# Mutating a nanobody against a bacterial acyl-CoA thioesterase

The target was a promiscuous acyl-CoA thioesterase from bacteria.

Target sequence: MTKEQVNKKAMSESKSIKTSQVYPQDTNHLHTMFGGILMANVDEIAAITAVKHAGNSVVTASTDSVDFLLPIKNGDILSYEAMVSYTGSSSMEICVQIIIEDVFEGERKLAALSFLTFVALDENGKPVRVPQVYPEDKVEKWFHETAPQRVARRKERRDESKNTIEYLSKIQHIEN

Starting nanobody, numbered sequentially along the chain: EVQLVESGGGLVQAGGSLRLSCVASGITLELYFLAWYRQPPGNERDWVATIFGGFTNYADSVKGRFTVSRDNAKNTLYLQMNSLEPEDTATYYCWDHDSDIWGQGTLVTVSS

This is the structural model for those sequences.
């Protein structure tokens, strides 16, 4: 038996789902959900999914993207559906789909899509290895197989941020 | 492409000090979770220290003797090693969590 055979998990084993209803206090004057509240819920379920996969404590390494596709309104029923889409040695990419469930029309609409990166740590802050993931259905395969492209894009964005940080340090005298 | 290049290794007597450098290209150190590891001769790679944001963590065997720091202008991670002991003899590597990339390593030999 190789380590890879022992250290693998199906993407389905750590999937997490949270459902909730949008209340007026979660919305702005236009009756649409605050992006900050959405992102807090996304981070929470992504962290739970990462913990389930790693079997260890995790920290958020980055919120890589959040795409807002449809307005989320007061009274909407949301399903947050999270899975580990890709793993490095100690890192995990989490995909979160935010779905509006229309129970009266029987429809599910993708309202937002997010990717986050977590790192697994032991109690001393040492990075620990995580099991590799493998896909079992077409949706899982899509997210898993497209992950290397997303990793490459994350690196590019981080390099561009460095240029901006250096510029701001020079022009605005902001220390980092 | 991400590259990590370690340097600063060498021969030093017990009780001495040495500073290792890891120069990064293709990443911004402030935004990355970085670690130092070491591999003693004939042994597996051991974790030494981690840095992310303002947080640092150290293995018990080096706590109080080693300090990790960074110079953002030079995109360089440092490991300051004080009160070196023969057990610290190893090849030292820096590691980036996002790319899962290792450097080539730099050898530190601590003589009695």

All structures and binding effects described here were predicted by computation, and none is an experimental finding.

## Round 1: Thr28→Asp/Asp98→Pro

The mutations Thr28→Asp/Asp98→Pro, in the nanobody's CDR1 and CDR3 respectively, reduced predicted binding relative to the starting design. Neither version could be placed on the target with confidence, so contacts could not explain the loss, and neither mutation could be singled out as its cause. Both were discarded.

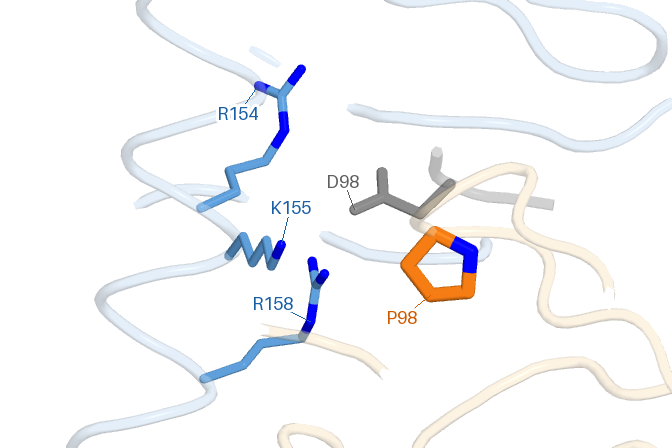
Asp98→Pro with target Arg154, Lys155 and Arg158, showing the old side chain in gray, the new one in orange and the target's residues in blue. These views use one predicted model apiece and draw its polar contacts as dashes; the description keeps to bonds found in a majority of the models.

## Round 2: His97→Val

His97→Val, in CDR3, was predicted to stabilize the complex greatly. Where the starting design had no reliable binding mode, the mutant settled with Val97 against target Val119, on a strand, and Pro127, in a loop.

Both partners are nonpolar. A compact, branched hydrocarbon probably suited them better than histidine, whose larger ring carries nitrogens that need hydrogen-bond partners when buried. The mutant became the best design so far.

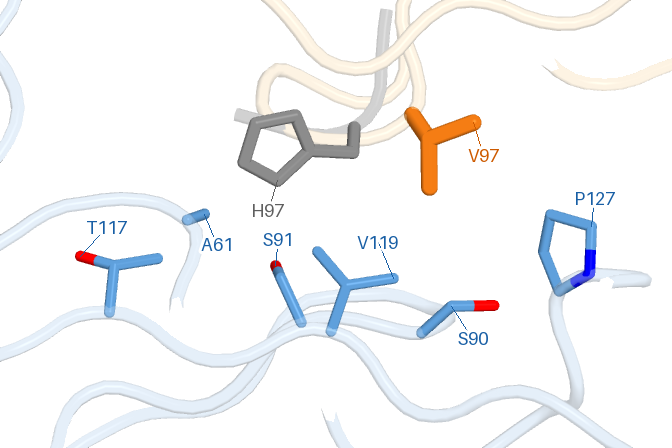
His97→Val with target Ala61, Ser90, Ser91, Thr117, Val119 and Pro127.

## Round 3: Asn57→Thr

Predicted binding was essentially unchanged by Asn57→Thr in CDR2. Asparagine had rested against Asn124 and Gly125 in a target loop, whereas threonine reached only Gly125. The contact with Asn124 therefore seemed to contribute little. With nothing gained, the design kept Asn57.

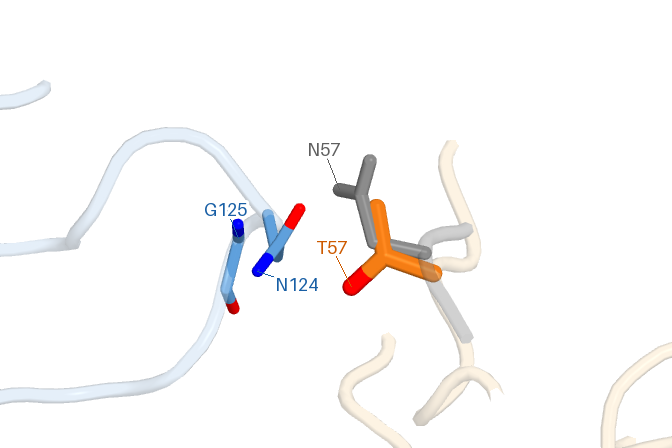
Asn57→Thr with target Asn124 and Gly125.

## Round 4: Thr50→Asn

Thr50→Asn, also in CDR2, was predicted to destabilize the complex. The old and new residues both formed a hydrogen bond to the backbone of target Gly125, and nanobody Phe33 even gained a contact with target Pro127.

The contacts thus did not account for the loss. One possibility was that threonine's short, branched side chain presented its polar group with less strain than a longer amide could. Thr50 was retained.

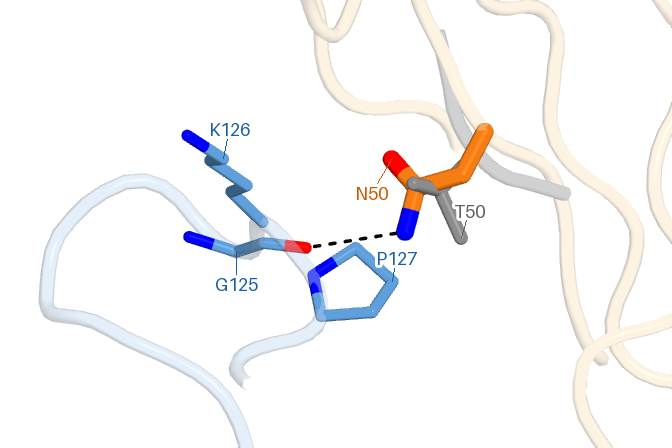
Thr50→Asn with target Gly125, Lys126 and Pro127.

## Round 5: Gly26→Pro

The CDR1 mutation Gly26→Pro had no clear effect on predicted binding. Glycine had only grazed target Asp159, and proline made no lasting contact. Elsewhere, nanobody Phe52 lost its packing against target Ala61. This peripheral position apparently tolerated a more rigid backbone without benefiting from it, and the mutation was not kept.

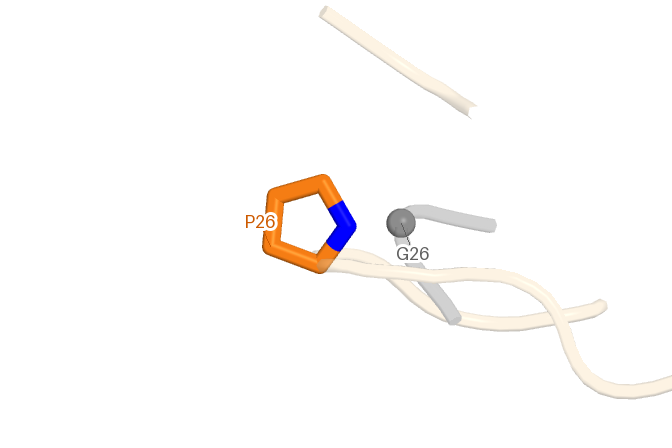
Gly26→Pro, with no target residue near enough to be drawn.

## Round 6: Asp98→Glu

Predicted binding improved with Asp98→Glu in CDR3. Aspartate had already formed a salt bridge with Arg158 on a target helix. Glutamate preserved that bridge, packed against target Ala61 and added a backbone hydrogen bond to target Ser91.

Since the charge was the same, the gain probably came from reach. An extra methylene group may have let the carboxylate meet the arginine while the CDR3 backbone lay against the target's strands. Glu98 joined Val97 in the best design so far.

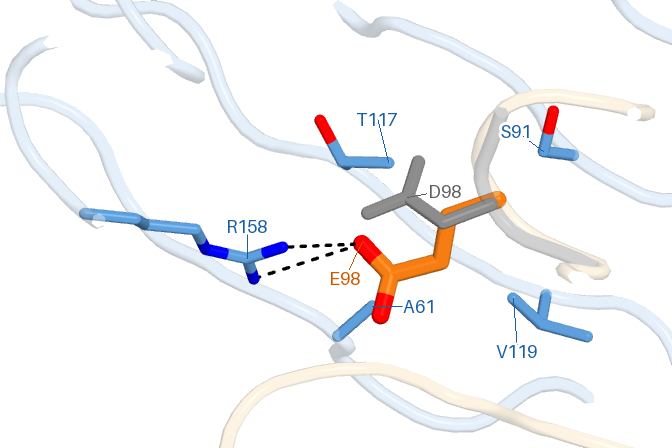
Asp98→Glu with target Ala61, Ser91, Thr117, Val119 and Arg158.

## Round 7: Asp100→Lys

Reversing a CDR3 charge with Asp100→Lys reduced predicted binding. Aspartate had packed against target Ser89 and formed a hydrogen bond with it, while lysine lay against target Gly88 instead.

The disturbance spread along the nanobody's loop. Trp95 left target Pro127, and Glu98, although now packed against target Ser91, lost its backbone hydrogen bond to that residue and its contact with target Ala61. A short acidic side chain may have helped to seat CDR3 as a whole. Asp100 stayed in place.

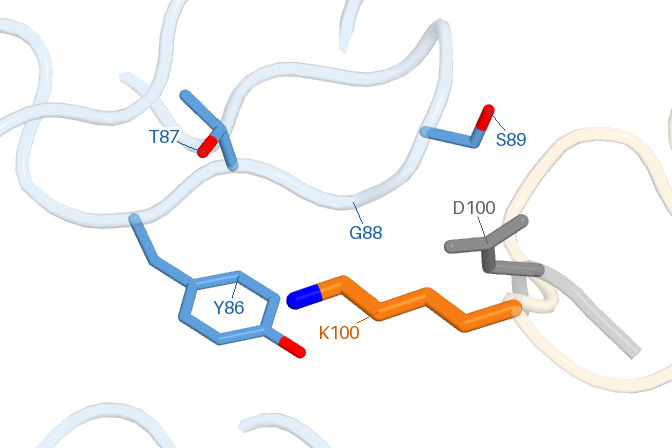
Asp100→Lys with target Tyr86, Thr87, Gly88 and Ser89.

## Round 8: Phe33→Pro

Phe33→Pro, in CDR1, left predicted binding about the same. The phenyl ring had covered a hydrophobic patch formed by target Val59, Val119 and Leu121, of which proline merely brushed Val119.

Other nanobody residues adjusted. Phe52 gained target Val59 and Glu98 exchanged target Ala61 for Thr117, while Val97 lost target Val119 and Asp100 lost its hydrogen bond to target Ser89. The new packing may have offset the losses, but the contacts did not fully explain why the ring was dispensable. The design kept Phe33.

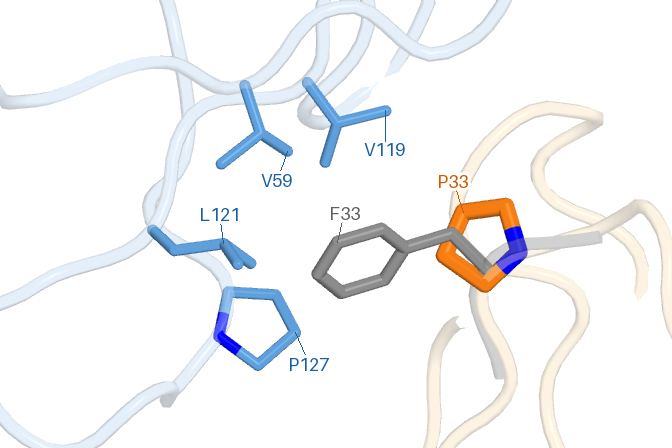
Phe33→Pro with target Val59, Val119, Leu121 and Pro127.

## Round 9: Phe33→Thr/Asp100→Leu

Together, Phe33→Thr/Asp100→Leu were predicted to destabilize the complex. Thr33 retained only a glancing contact with target Val119. Leu100 lay against target Gly88 and Ser89 but could not replace aspartate's side-chain hydrogen bond.

Nanobody Phe52 and Glu98 both left target Ala61, and Glu98 again traded its backbone hydrogen bond to target Ser91 for simple packing. New hydrogen bonds, from nanobody Asn75 to target Lys162 and between the backbones of nanobody Val97 and target Ser90, evidently did not compensate. The resemblance to round 7 cast suspicion on position 100, although neither mutation was tested alone. The pair was dropped.

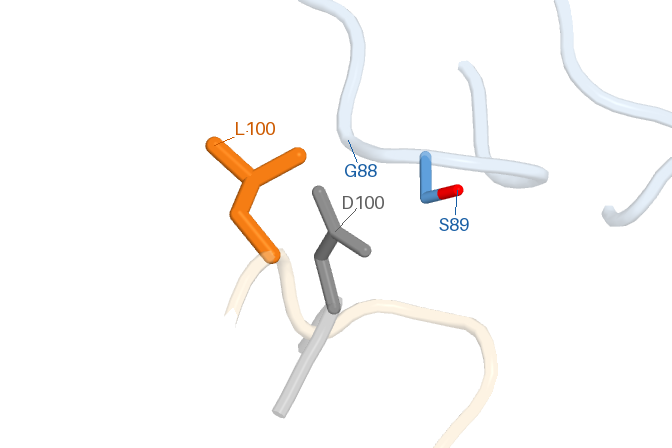
Asp100→Leu with target Gly88 and Ser89.

## Round 10: Leu31→Phe

Leu31→Phe, in CDR1, was predicted to stabilize the complex. Leucine had touched only target Arg158. Phenylalanine extended along the helix to pack against Arg158, Ser161, Lys162 and Ile165, and it formed a backbone hydrogen bond to Arg158.

Arginine and lysine have long hydrocarbon stems, which together with an isoleucine can offer a broad surface to an aromatic ring. Covering that surface probably produced the gain, which came even though nanobody Asp100 lost its hydrogen bond to target Ser89. Phe31 was carried forward.

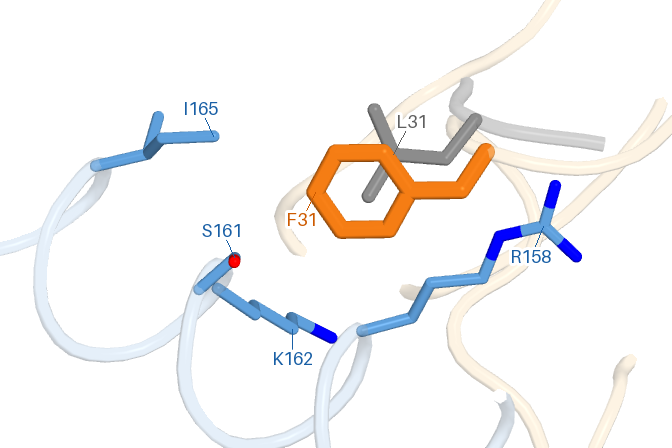
Leu31→Phe with target Arg158, Ser161, Lys162 and Ile165.

## Round 11: Asn57→Ala/Ser99→Asp

With Asn57→Ala/Ser99→Asp, predicted binding was improved. In CDR2, Ala57 kept the contact with target Gly125 and gave up that with Asn124, while nearby Phe55 gained packing against target Leu121. In CDR3, Ser99 had made no persistent contact, but Asp99 formed a salt bridge with target Lys155.

The new bridge was a plausible source of the gain, as it placed another acid against the basic helix and the similar contact change at position 57 in round 3 had been neutral. The mutations were not separated, however, so the credit remained shared. Both entered the best design so far.

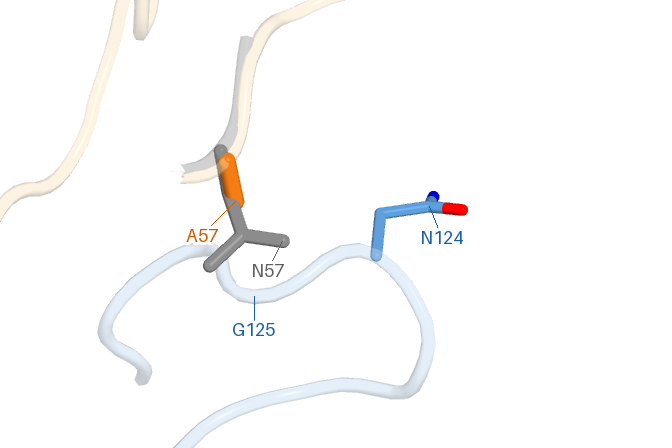
Asn57→Ala with target Asn124 and Gly125.

## Round 12: Thr50→Phe

Predicted binding was reduced by Thr50→Phe in CDR2. The ring packed against target Leu121 and Gly125 but gave up threonine's hydrogen bond to the Gly125 backbone. It also appeared to displace nanobody Phe33 and Phe55 from Leu121. Gains elsewhere did not make up the difference: nanobody Tyr32 formed a hydrogen bond to target Arg158, Phe33 reached target Ala61, and Glu98 reached target Thr117.

Asparagine had kept the Gly125 hydrogen bond and had also lowered predicted binding, so size and shape probably mattered here alongside polarity. Thr50 was again retained.

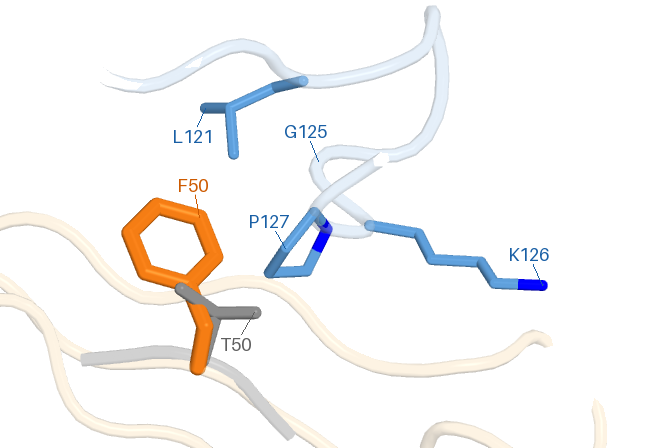
Thr50→Phe with target Leu121, Gly125, Lys126 and Pro127.

## Round 13: Thr28→Pro

Thr28→Pro, in CDR1, made little difference to predicted binding. Threonine had formed a hydrogen bond to target Asp159 and packed against Lys162. Proline lacked that bond but lay against target Arg158, Asp159 and Lys162, and nanobody Phe33 picked up target Ala61. Broader packing seemed to balance the lost polar contact, and the mutation was not adopted.

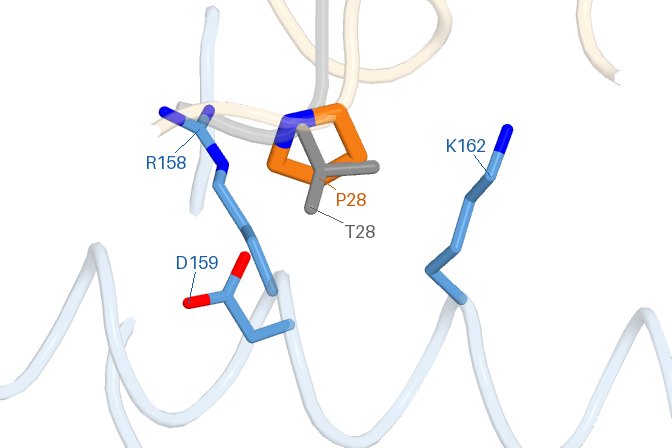
Thr28→Pro with target Arg158, Asp159 and Lys162.

## Round 14: Phe33→Leu

The CDR1 mutation Phe33→Leu was predicted neither to stabilize nor to destabilize the complex appreciably. Leucine still covered target Val119 and Leu121 but no longer reached Val59. Nanobody Phe55 shifted from target Leu121 to Gly125, Tyr32 gained a hydrogen bond to target Arg158, and Glu98 touched target Thr117.

As with proline, a smaller nonpolar residue sufficed, which suggested that this patch did not require an aromatic ring at position 33. Phe33 remained.

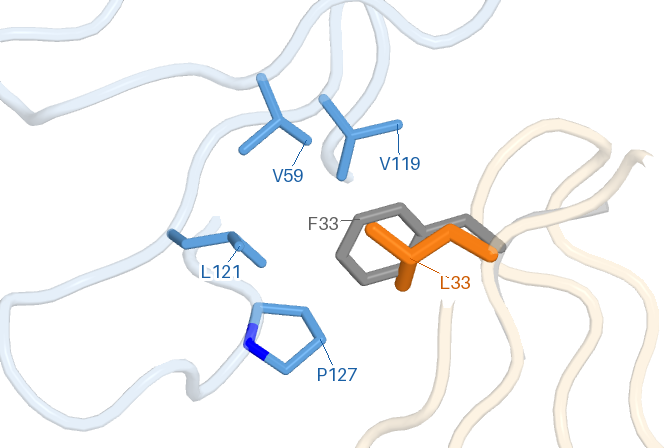
Phe33→Leu with target Val59, Val119, Leu121 and Pro127.

## Round 15: Leu34→Met

Leu34→Met, in CDR1, left predicted binding effectively unchanged. Neither side chain made a sustained contact with the target, so the exchange of one hydrophobic residue for another probably had little bearing on the interface. Leu34 was kept.

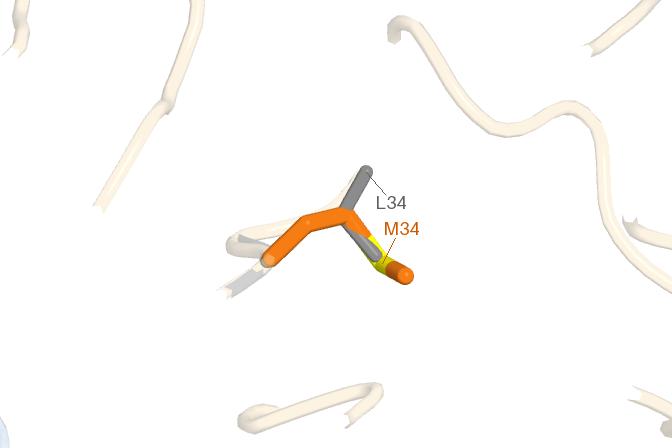
Leu34→Met, with no target residue near enough to be drawn.

## The final design

The best design overall was the one from round 11, carrying Leu31→Phe/Asn57→Ala/His97→Val/Asp98→Glu/Ser99→Asp. Its predicted binding was greatly improved over the start, and its interface was modelled with confidence.

Final sequence: EVQLVESGGGLVQAGGSLRLSCVASGITLEFYFLAWYRQPPGNERDWVATIFGGFTAYADSVKGRFTVSRDNAKNTLYLQMNSLEPEDTATYYCWDVEDDIWGQGTLVTVSS

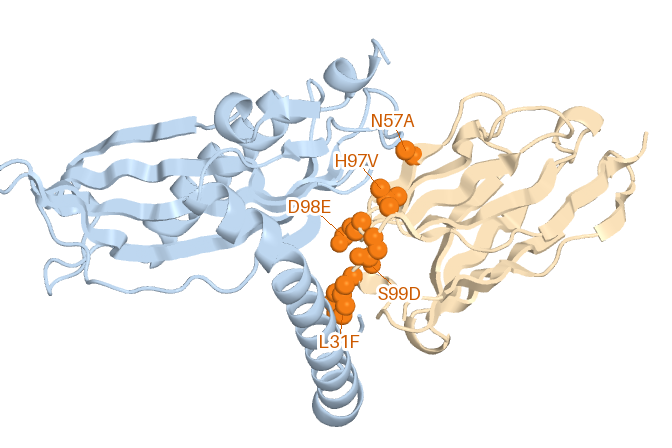
The whole final complex, with the target in pale blue, the nanobody in pale orange and the side chains that differ from the start as orange spheres.

## What the predictions favored

Along the target's basic helix, the predictions favored acidic side chains combined with aromatic packing. Nanobody Glu98 paired with target Arg158 and did better than the shorter aspartate, while Phe31 covered the surface from Arg158 to Ile165 more fully than leucine. Asp99, introduced together with Ala57, paired with target Lys155, and the original Glu30 paired with target Lys162.

On the neighboring strands and loops, the predictions favored nonpolar contact. Compact Val97 gave the largest single gain and lay against target Pro127 in the final model, as did nanobody Trp47 and Trp95. Nanobody Phe33, Phe52 and Phe55 shared the patch formed by target Val59, Ala61, Val119 and Leu121, although position 33 also accepted leucine or proline. Positions 26, 28 and 34 tolerated the single mutations tried.

Short polar residues were preferred at position 50, where threonine bonded to the backbone of target Gly125, and at position 100, where aspartate sat against target Ser89. The choices to avoid, as modelled, were histidine at 97, asparagine or phenylalanine at 50, and lysine at 100, along with the pairs Thr28→Asp/Asp98→Pro and Phe33→Thr/Asp100→Leu.